The target is a heme-binding protein from Mycobacteriales.

Target sequence: MASQRTVLTLDDAEAVIAAARAKAAEISVPMALVVVDHAGQQIASQRMDDSPLMGLSMAGGKAYTAVGMGQPTSMWEEAGSANASFAGSITSVPGFTPFGGGVPLHIDGVLVGALGVSGGSTEQDVTVADAGATALGR

Starting binder sequence: MSYEELIDELVKKLEDEAKNTSDQNAKFFLGMAIILLKNAKQNPAGLDLIYKRILDIRDAFSAHHSSPQAKEAVRAGSEAFEKLVAAH

Computed backbone of the complex, before any changes:
């Protein structure tokens, strides 16, 4: 039997985005939302009306960083605040977006991808990303 | 030795090295390597992505930090990933 692995489907990605978008609407902050698979390849993206110009690019970077590191991107804000040398080094890493709003996505303990959101304050982006991630709480 | 057991061994080795260095930037690099090893454990299918991440982080870190302890941290973290990739 060929090996099986849990994967994030398009339907899963759409559910994640729908939950995140619903939270963004609830708090009245238009967002850009990007979901990537376990290898960092984009599965789906949405840009809510009136989201900021660089929103998709930022959301994509947050998703890529979250899946690549296996950690929420908010983790890196604390590290950067505590260590200026760290902040300088990490900003040189290609595609590394150390701002809150990127979260890993898991199914049954397996990391299957990530969600990135951008459009509000860091706290708003984290709130929306966390809401999206709960769509896979099965 | 299984993939997961090798990762656990490599994580422990880098954790010990991080405890024995006084250079805070060296500790930071070792911490990043440990995070990425743990990510390779939870996302084995994404190892190529994770390996690219440590190489990019190594290059960025080495451009800014060149103390003897920083260089040793880079060597130890790079060796851990080389062993993981060779065994995979």
């Amino acid at each position: 039997m060929a090996s099986q692995r849990t994967v994030l489907t398009l339907d899963d990605a759409e559910a994640v985005i729908a939950a995140a978008r619903a939270k963004a609407a609830e708090i009245s902050v238009p967002m850009a939302l990007v979901v990537v698979d376990h290898a960092g390849q984009q599965i789906a993206s949405q840009r809510m009306d009136d989201s900021p110009l660089m929103g998709l690019s930022m959301a994509g970077g947050k998703a890529y960083t979250a899946v690549g590191m296996g950690q929420p991107t908010s983790m890196w804000e604390e590290a950067g605040s505590a260590n200026a040398s760290f902040a300088g080094s990490i900003t040189s890493v290609p595609g590394f977006t150390p701002f809150g709003g990127g979260v890993p996505l898991h199914i049954d303990g397996v990391l299957v991808g990530a969600l990135g959101v951008s459009g509000g304050s860091t706290e708003q982006d984290v709130t929306v990303a966390d809401a999206g991630a709960t769509a896979l709480g099965r | 030795m299984s993939y997961e057991e090798l990762i656990d061994e490599l994580v422990k080795k880098l954790e010990d090295e991080a405890k024995n260095t006084s250079d805070q930037n060296a500790k930071f690099f070792l911490g990043m390597a440990i995070i990425l090893l743990k990510n390779a454990k939870q996302n084995p299918a994404g190892l190529d992505l994770i390996y690219k991440r440590i190489l990019d982080i190594r290059d960025a870190f080495s451009a800014h930090h060149s103390s003897p302890q920083a260089k040793e941290a880079v060597r130890a973290g790079s060796e851990a990933f080389e062993k993981l990739v060779a065994a995979h």

All structures and binding outcomes described here come from computational prediction, not from measurement.

Q: The binder's Ala45 sits in a loop against the target's Arg5 and His38. How does A45G alter the way the binder recognises the target?

A: Predicted recognition worsens, so the starting design stays. Gly45 leaves Arg5 and only grazes His38. The alanine methyl probably supplies useful contact, and glycine may also loosen the loop.

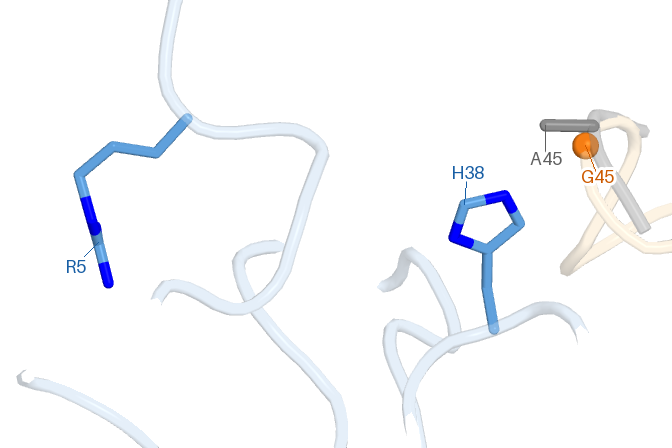
A45G beside the target's Arg5 and His38, with the old side chain gray, the new one orange and target residues blue, as in all close-ups. The close-ups each come from a single predicted structure, whose polar contacts are dashed; the text goes by what most predictions agree on, which may be fewer bonds.

Q: In binder helix 2, Asn39 hydrogen-bonds to the backbone of target Val67 and Gly68, and Gln42 to target His106 and Leu111. In helix 3, Ile57 touches target Met69 and Val93. If N39L, Q42I and I57F were the only differences from the starting design, would binding remain the same?

A: No, predicted binding would decrease sharply, and the variant is dropped. It cannot be reliably placed on the target. Losing side-chain hydrogen bonds is a plausible cause, but no mutation can be singled out.

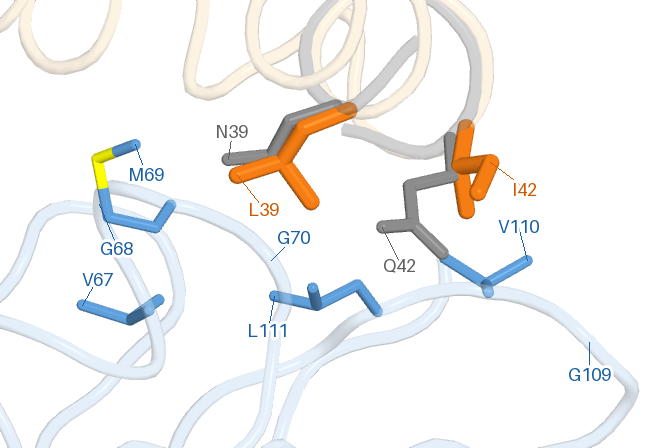
Q42I and N39L, laid onto the earlier design's pose, near target Val67, Gly68 and Leu111.

Q: Phe28, in binder helix 2, rests against the target's Phe86. If we make F28N, do we lose affinity?

A: Yes, predicted affinity falls, and Phe28 stays. The variant's position on the target is uncertain, so its contacts cannot tell us why.

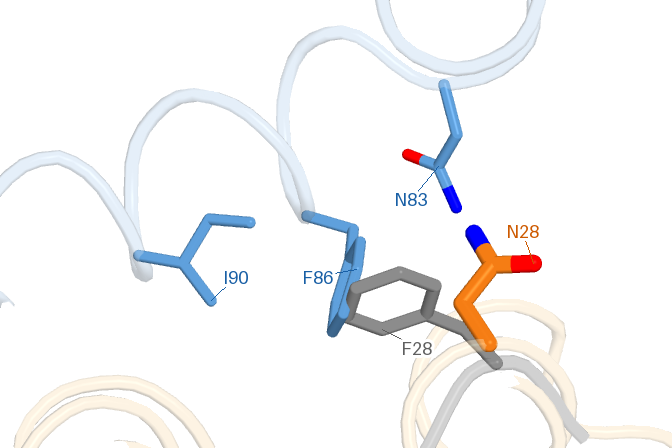
F28N with target Asn83, Phe86 and Ile90.

Q: Binder Asn39 bonds to the target backbone at Val67 and Gly68. In helix 3, Arg53 touches target Met69 and bonds to the Pro94 backbone, while binder His64 meets target Ser89. Does binding survive N39K, R53F and H64N intact?

A: No, it is predicted to weaken greatly, and the starting design stands. No trustworthy bound arrangement emerges. Removing Asn39 may again matter, though the other mutations could equally be responsible.

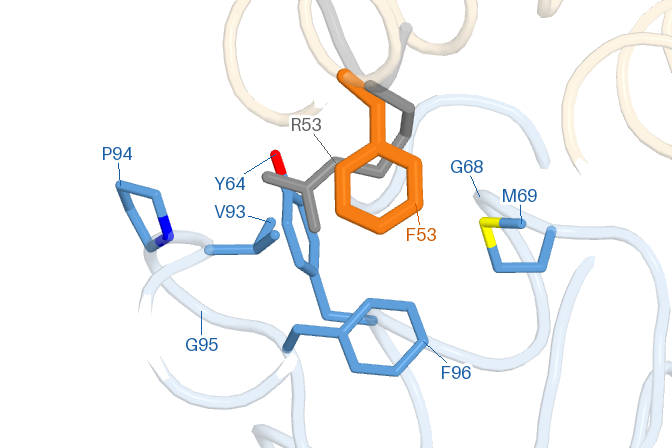
R53F, laid onto the earlier design's pose, near target Tyr64, Met69, Pro94 and Phe96.

Q: The binder's Phe28 makes an aromatic contact with target Phe86. How does F28D alter recognition?

A: Predicted recognition is essentially unchanged, and the mutation is not kept. Asp28 still touches Phe86 and hydrogen-bonds to target Asn83, and binder Asn25 bonds to both. These polar contacts may offset packing lost at binder Ile35 and Ile57.

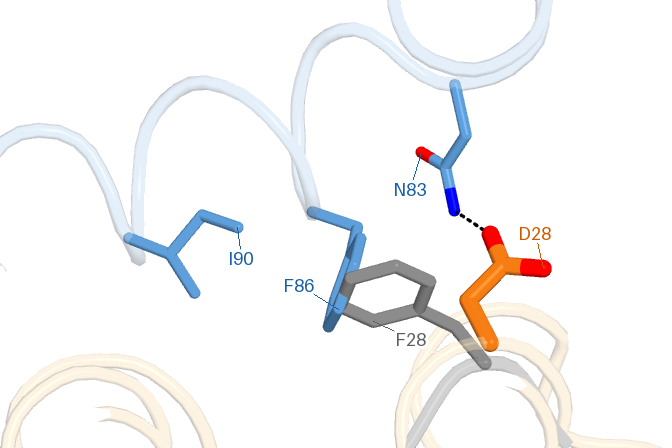
F28D with target Asn83, Phe86 and Ile90.

Q: Lys52, in binder helix 3, only brushes target Tyr64. If K52I were the only difference from the best design so far, would binding remain the same?

A: No, it would be expected to decrease, so Lys52 stays. The complex is no longer modelled with confidence. So faint a contact does not explain the loss, though a branched, nonpolar residue may suit this helix position poorly.

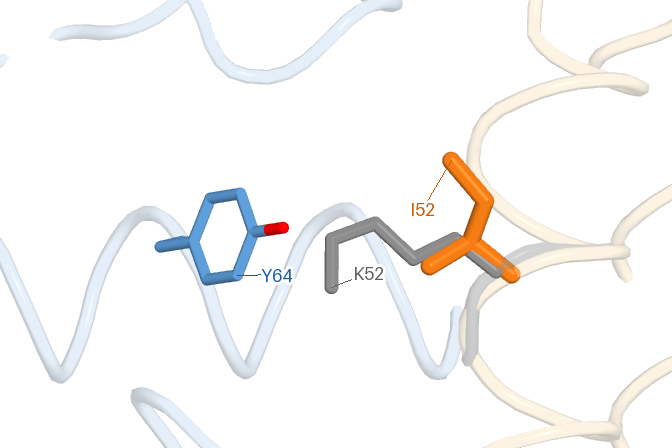
K52I beside target Tyr64.

Q: If we make F28G, removing the binder ring that lies against target Phe86, do we lose affinity?

A: No, predicted affinity is about the same, and the starting design remains. Gly28 skims target Asn83 and Phe86, while binder Gln24, Asn25 and Phe61 pick up contacts there. The ring appears dispensable, so its loss alone cannot explain F28N.

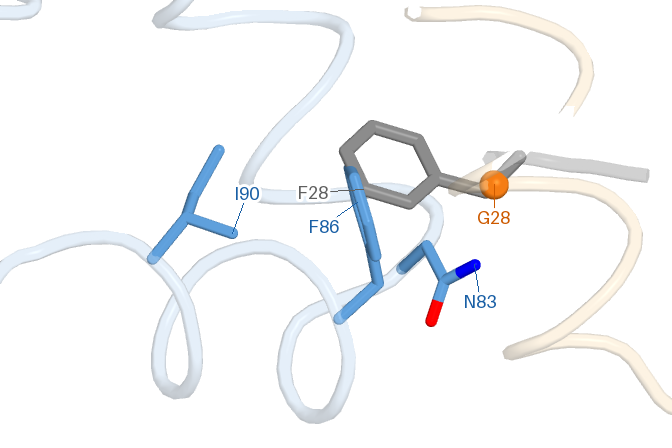
F28G with target Asn83, Phe86 and Ile90.

Q: Binder Gln42 hydrogen-bonds to target His106 and lies against target Leu111, with which it shares a backbone-to-backbone hydrogen bond. Does binding survive Q42R intact?

A: No, modelled binding weakens severely, and Gln42 is retained. The variant finds no dependable placement. Arginine is longer and positively charged, and probably cannot reproduce the fit of the neutral amide beside His106.

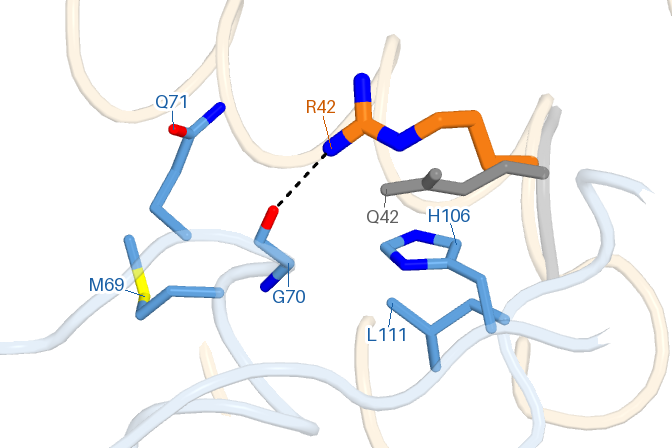
Q42R near target Gln71, His106 and Leu111.

Q: Binder Arg53 lies against target Met69 and hydrogen-bonds to the backbone of target Pro94. How does R53M alter recognition?

A: Predicted recognition improves greatly, and this variant becomes the best design so far. Met53 gives up the hydrogen bond and nestles among the target's Tyr64, Gly68, Met69 and Phe96, while binder Met32 also reaches Phe96. This largely nonpolar patch probably suits a flexible, uncharged side chain better than arginine, whose charge is costly to take out of water.

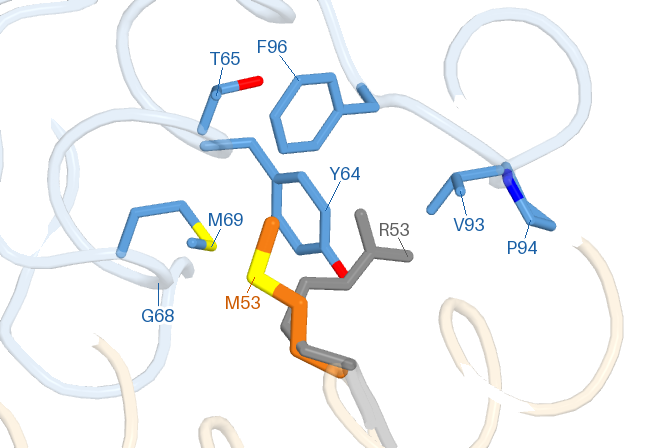
R53M among target Tyr64, Gly68, Met69, Pro94 and Phe96.

Q: With Met53 in place, binder Ile57 touches target Val93. If I57Y were the only difference from the best design so far, would binding remain the same?

A: No, computed binding would decrease steeply, so Ile57 stays. Tyr57 reaches target Ile90 as well as Val93, but binder Met53 loses target Phe96. The bulky ring may disturb the packing one helical turn away.

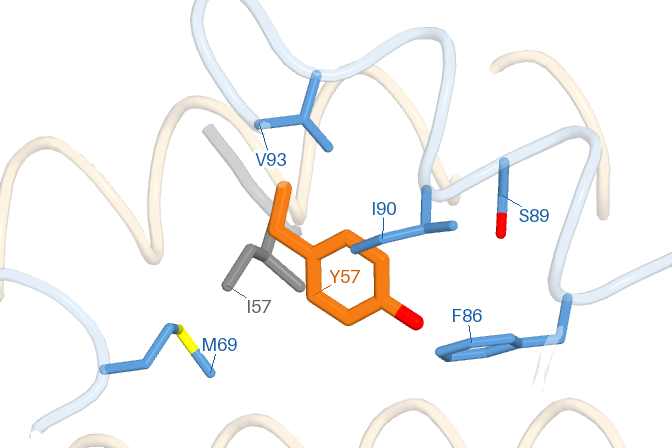
I57Y near target Met69, Ile90 and Val93.

Q: In the design carrying R53M, binder Phe28 contacts target Trp76 and Phe86. If we make F28D here, do we lose affinity?

A: No, predicted affinity holds about level, and the mutation is not adopted. Asp28 leaves Trp76, keeps Phe86 and hydrogen-bonds to target Asn83, apparently an even trade.

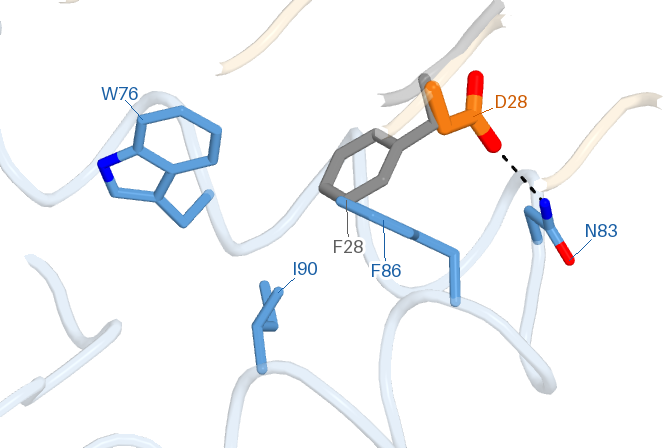
F28D with target Trp76, Asn83 and Phe86.

Q: Binder Phe28 contacts target Trp76 and Phe86. The binder's loop residue Gly46 and helix 3 residue Phe61 lightly touch target His38 and Ser89, respectively. Does binding survive F28E, G46Q and F61S intact?

A: No, it weakens greatly in the prediction, and the variant is discarded. Glu28 meets target Asn83 and Phe86, and Ser61 grazes Phe86. Gln46 bonds to the target backbone at His38 and Val67, but binder Gln42 loses its bonds to target His106 and Leu111. Disturbing Gln42 may be the main cost, although the mutations' effects are not separated.

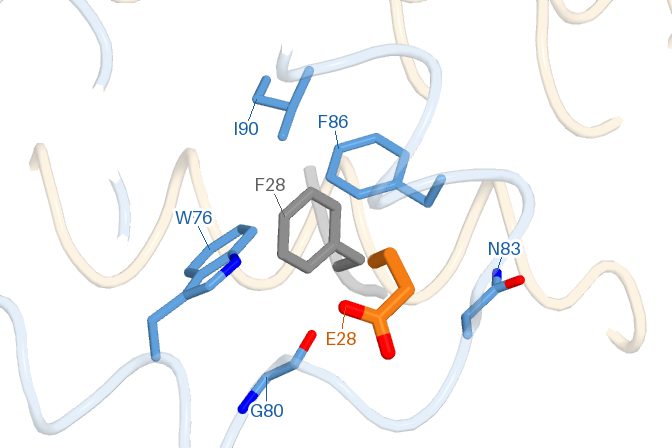
F28E with target Trp76, Asn83 and Phe86.

Q: Leu49, in binder helix 3, sits among the target's Ala39, Tyr64, Val67 and Gly68. How does L49E alter recognition?

A: Predicted recognition becomes much worse, and Leu49 stays. No convincing complex is modelled. Glutamate would probably bury a negative charge in a nonpolar site with nothing to balance it.

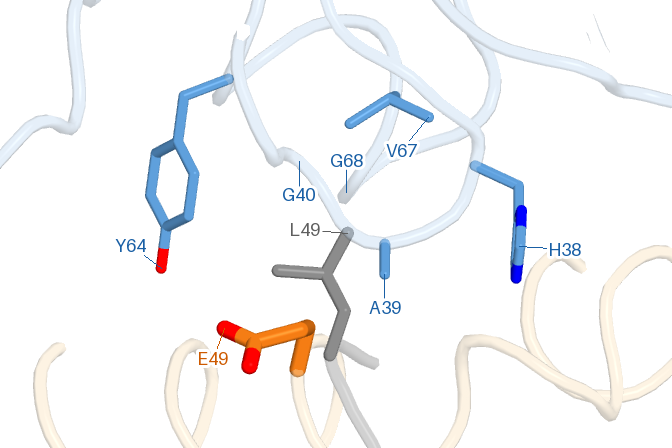
L49E among target Ala39, Tyr64, Val67 and Gly68.

Q: Ile54, in binder helix 3, makes no consistent contact with the target. If I54Q were the only difference from the best design so far, would binding remain the same?

A: No, predicted binding would increase, and I54Q is carried forward with R53M. Gln54 has no lasting target contact either, so contacts do not explain the gain. An indirect effect on how the binder's helices sit is possible.

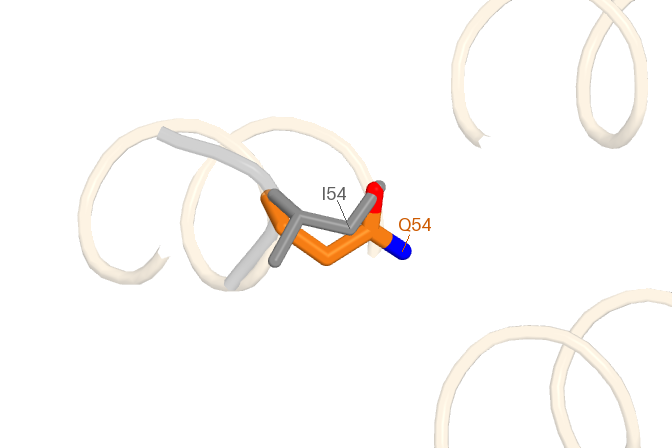
I54Q, with no target residue near enough to be drawn.

Q: His64, at the end of binder helix 3, leans on target Ser89. If we make H64K, do we lose affinity?

A: No, computed affinity is roughly maintained, and the best design so far is unchanged. Lys64 instead touches target Gly88 and hydrogen-bonds to its backbone, seemingly an interaction of similar worth.

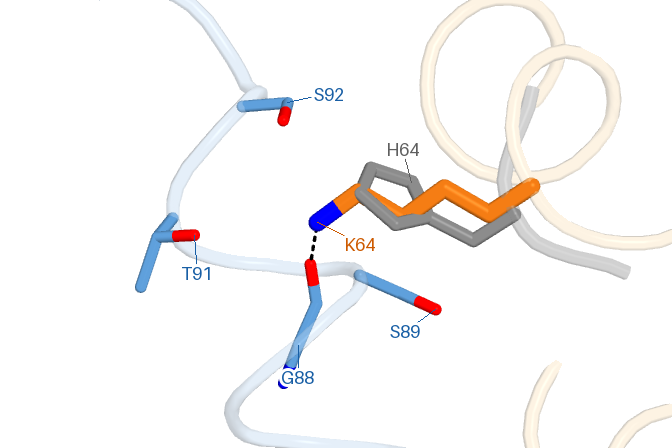
H64K near target Gly88, Ser89 and Ser92.

Q: Leu36, in binder helix 2, touches target Met69. Binder His64 meets target Ser89, and His65 in the following loop touches target Ser85 and bonds to Ser89. Does binding survive L36A, H64K and H65L intact?

A: Yes, and it is predicted to improve, so all three join the best design so far. Ala36 still touches Met69, Lys64 contacts Ser89 and bonds to target Ser92, and Leu65 just reaches Ser85. Binder Phe61 gains packing against target Phe86 and Ile90. A smaller residue at 36 may let the helices settle differently, but the credit belongs to the combination, since only H64K has been tried alone and it changes little.

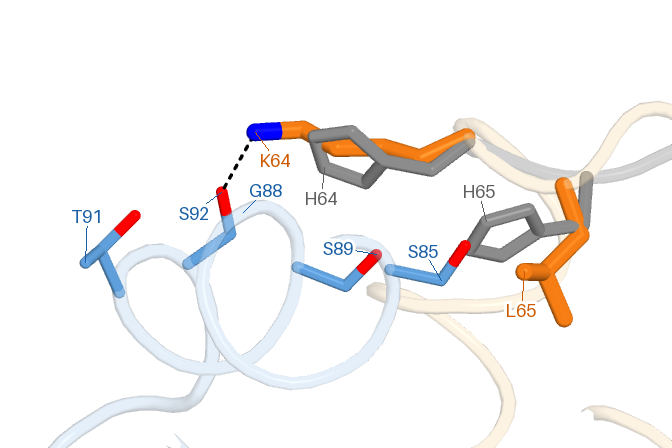
H64K and H65L near target Ser85, Ser89 and Ser92.

Q: Binder Phe28 now lies against target Ala79 and Phe86. How does F28M alter recognition?

A: Modelled recognition is about the same, and Phe28 stays. Met28 keeps Phe86 but not Ala79, with mixed gains and losses elsewhere. This fits a position that accepts quite varied side chains.

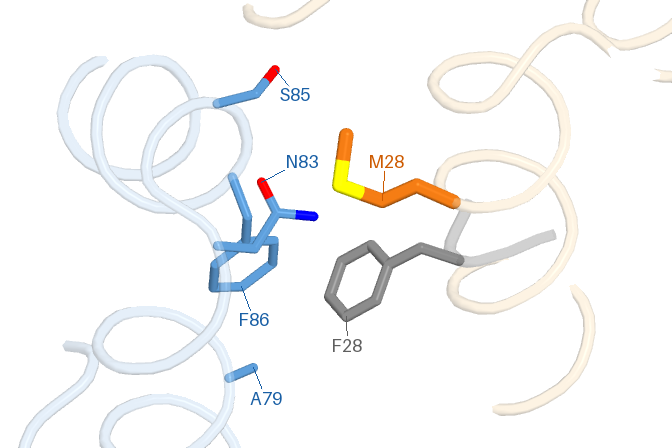
F28M with target Ala79, Asn83 and Phe86.

Q: Binder Ala36 touches target Met69. If A36H were the only difference from the best design so far, would binding remain the same?

A: No, it would be expected to decrease, so Ala36 is kept. His36 still meets Met69, but binder Phe28, Ile35 and Phe61 lose contact with target Ala79, Gln71 and Val93, respectively. Although other contacts form, the larger, more polar ring may shift the binder into a poorer fit.

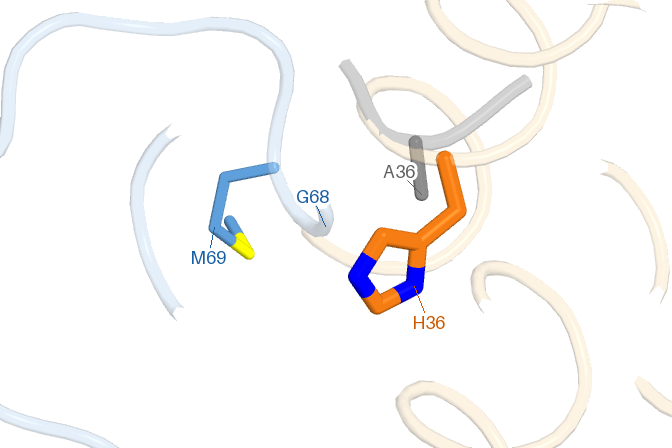
A36H beside target Gly68 and Met69.

Q: If we make F28E, replacing the binder ring that contacts target Ala79 and Phe86, do we lose affinity?

A: No, predicted affinity stays about level, and the mutation is not carried forward. Glu28 keeps Phe86 and hydrogen-bonds to target Asn83, while binder Asn25 loses its bonds to target Asn83 and Ser85. These changes may cancel out.

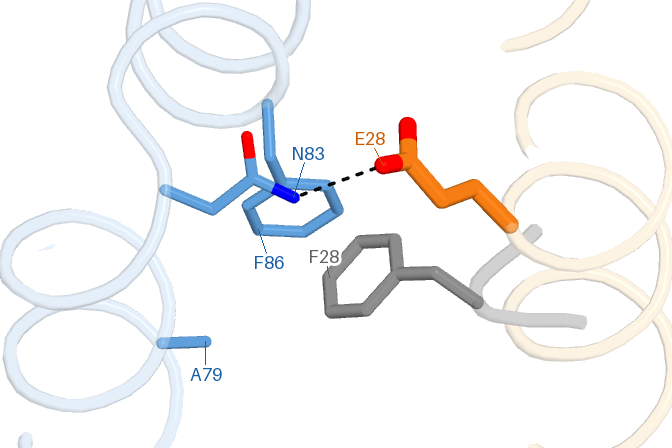
F28E with target Ala79, Asn83 and Phe86.

The best design overall carries L36A, R53M, I54Q, H64K and H65L. It is predicted to bind far better than the starting design, and its interface is modelled with confidence.

Final binder sequence: MSYEELIDELVKKLEDEAKNTSDQNAKFFLGMAIIALKNAKQNPAGLDLIYKMQLDIRDAFSAKLSSPQAKEAVRAGSEAFEKLVAAH

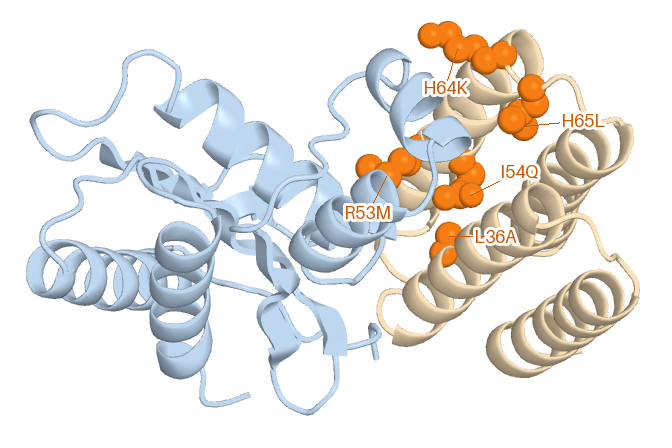
The whole final complex, with the target pale blue, the binder pale orange and side chains that differ from the start as orange spheres.

For this target, the predictions favor a nonpolar centre on binder helix 3: leucine at 49 against target Ala39, Tyr64 and Val67, and methionine at 53 against target Tyr64, Gly68, Met69 and Phe96. Beside it they favor neutral amides on helix 2, with Gln42 bonding to target His106 and Leu111, and Asn39 to the target backbone at Val67 and Gly68. The case for Asn39 is less certain, because it is only ever changed alongside other residues.

Modest side chains are preferred nearby, with alanine over histidine at binder position 36 and isoleucine over tyrosine at 57. Binder Ala45, Lys52 and Gln54 also fare better than the alternatives tried, though the last two have little or no target contact. Lys64 and Leu65 are supported only in combination with Ala36. Position 28 is tolerant, with asparagine the unexplained exception, but no replacement there brings a gain. Above all, the predictions argue against charge at binder positions 42, 49 and 53, and against a bulky ring at 57.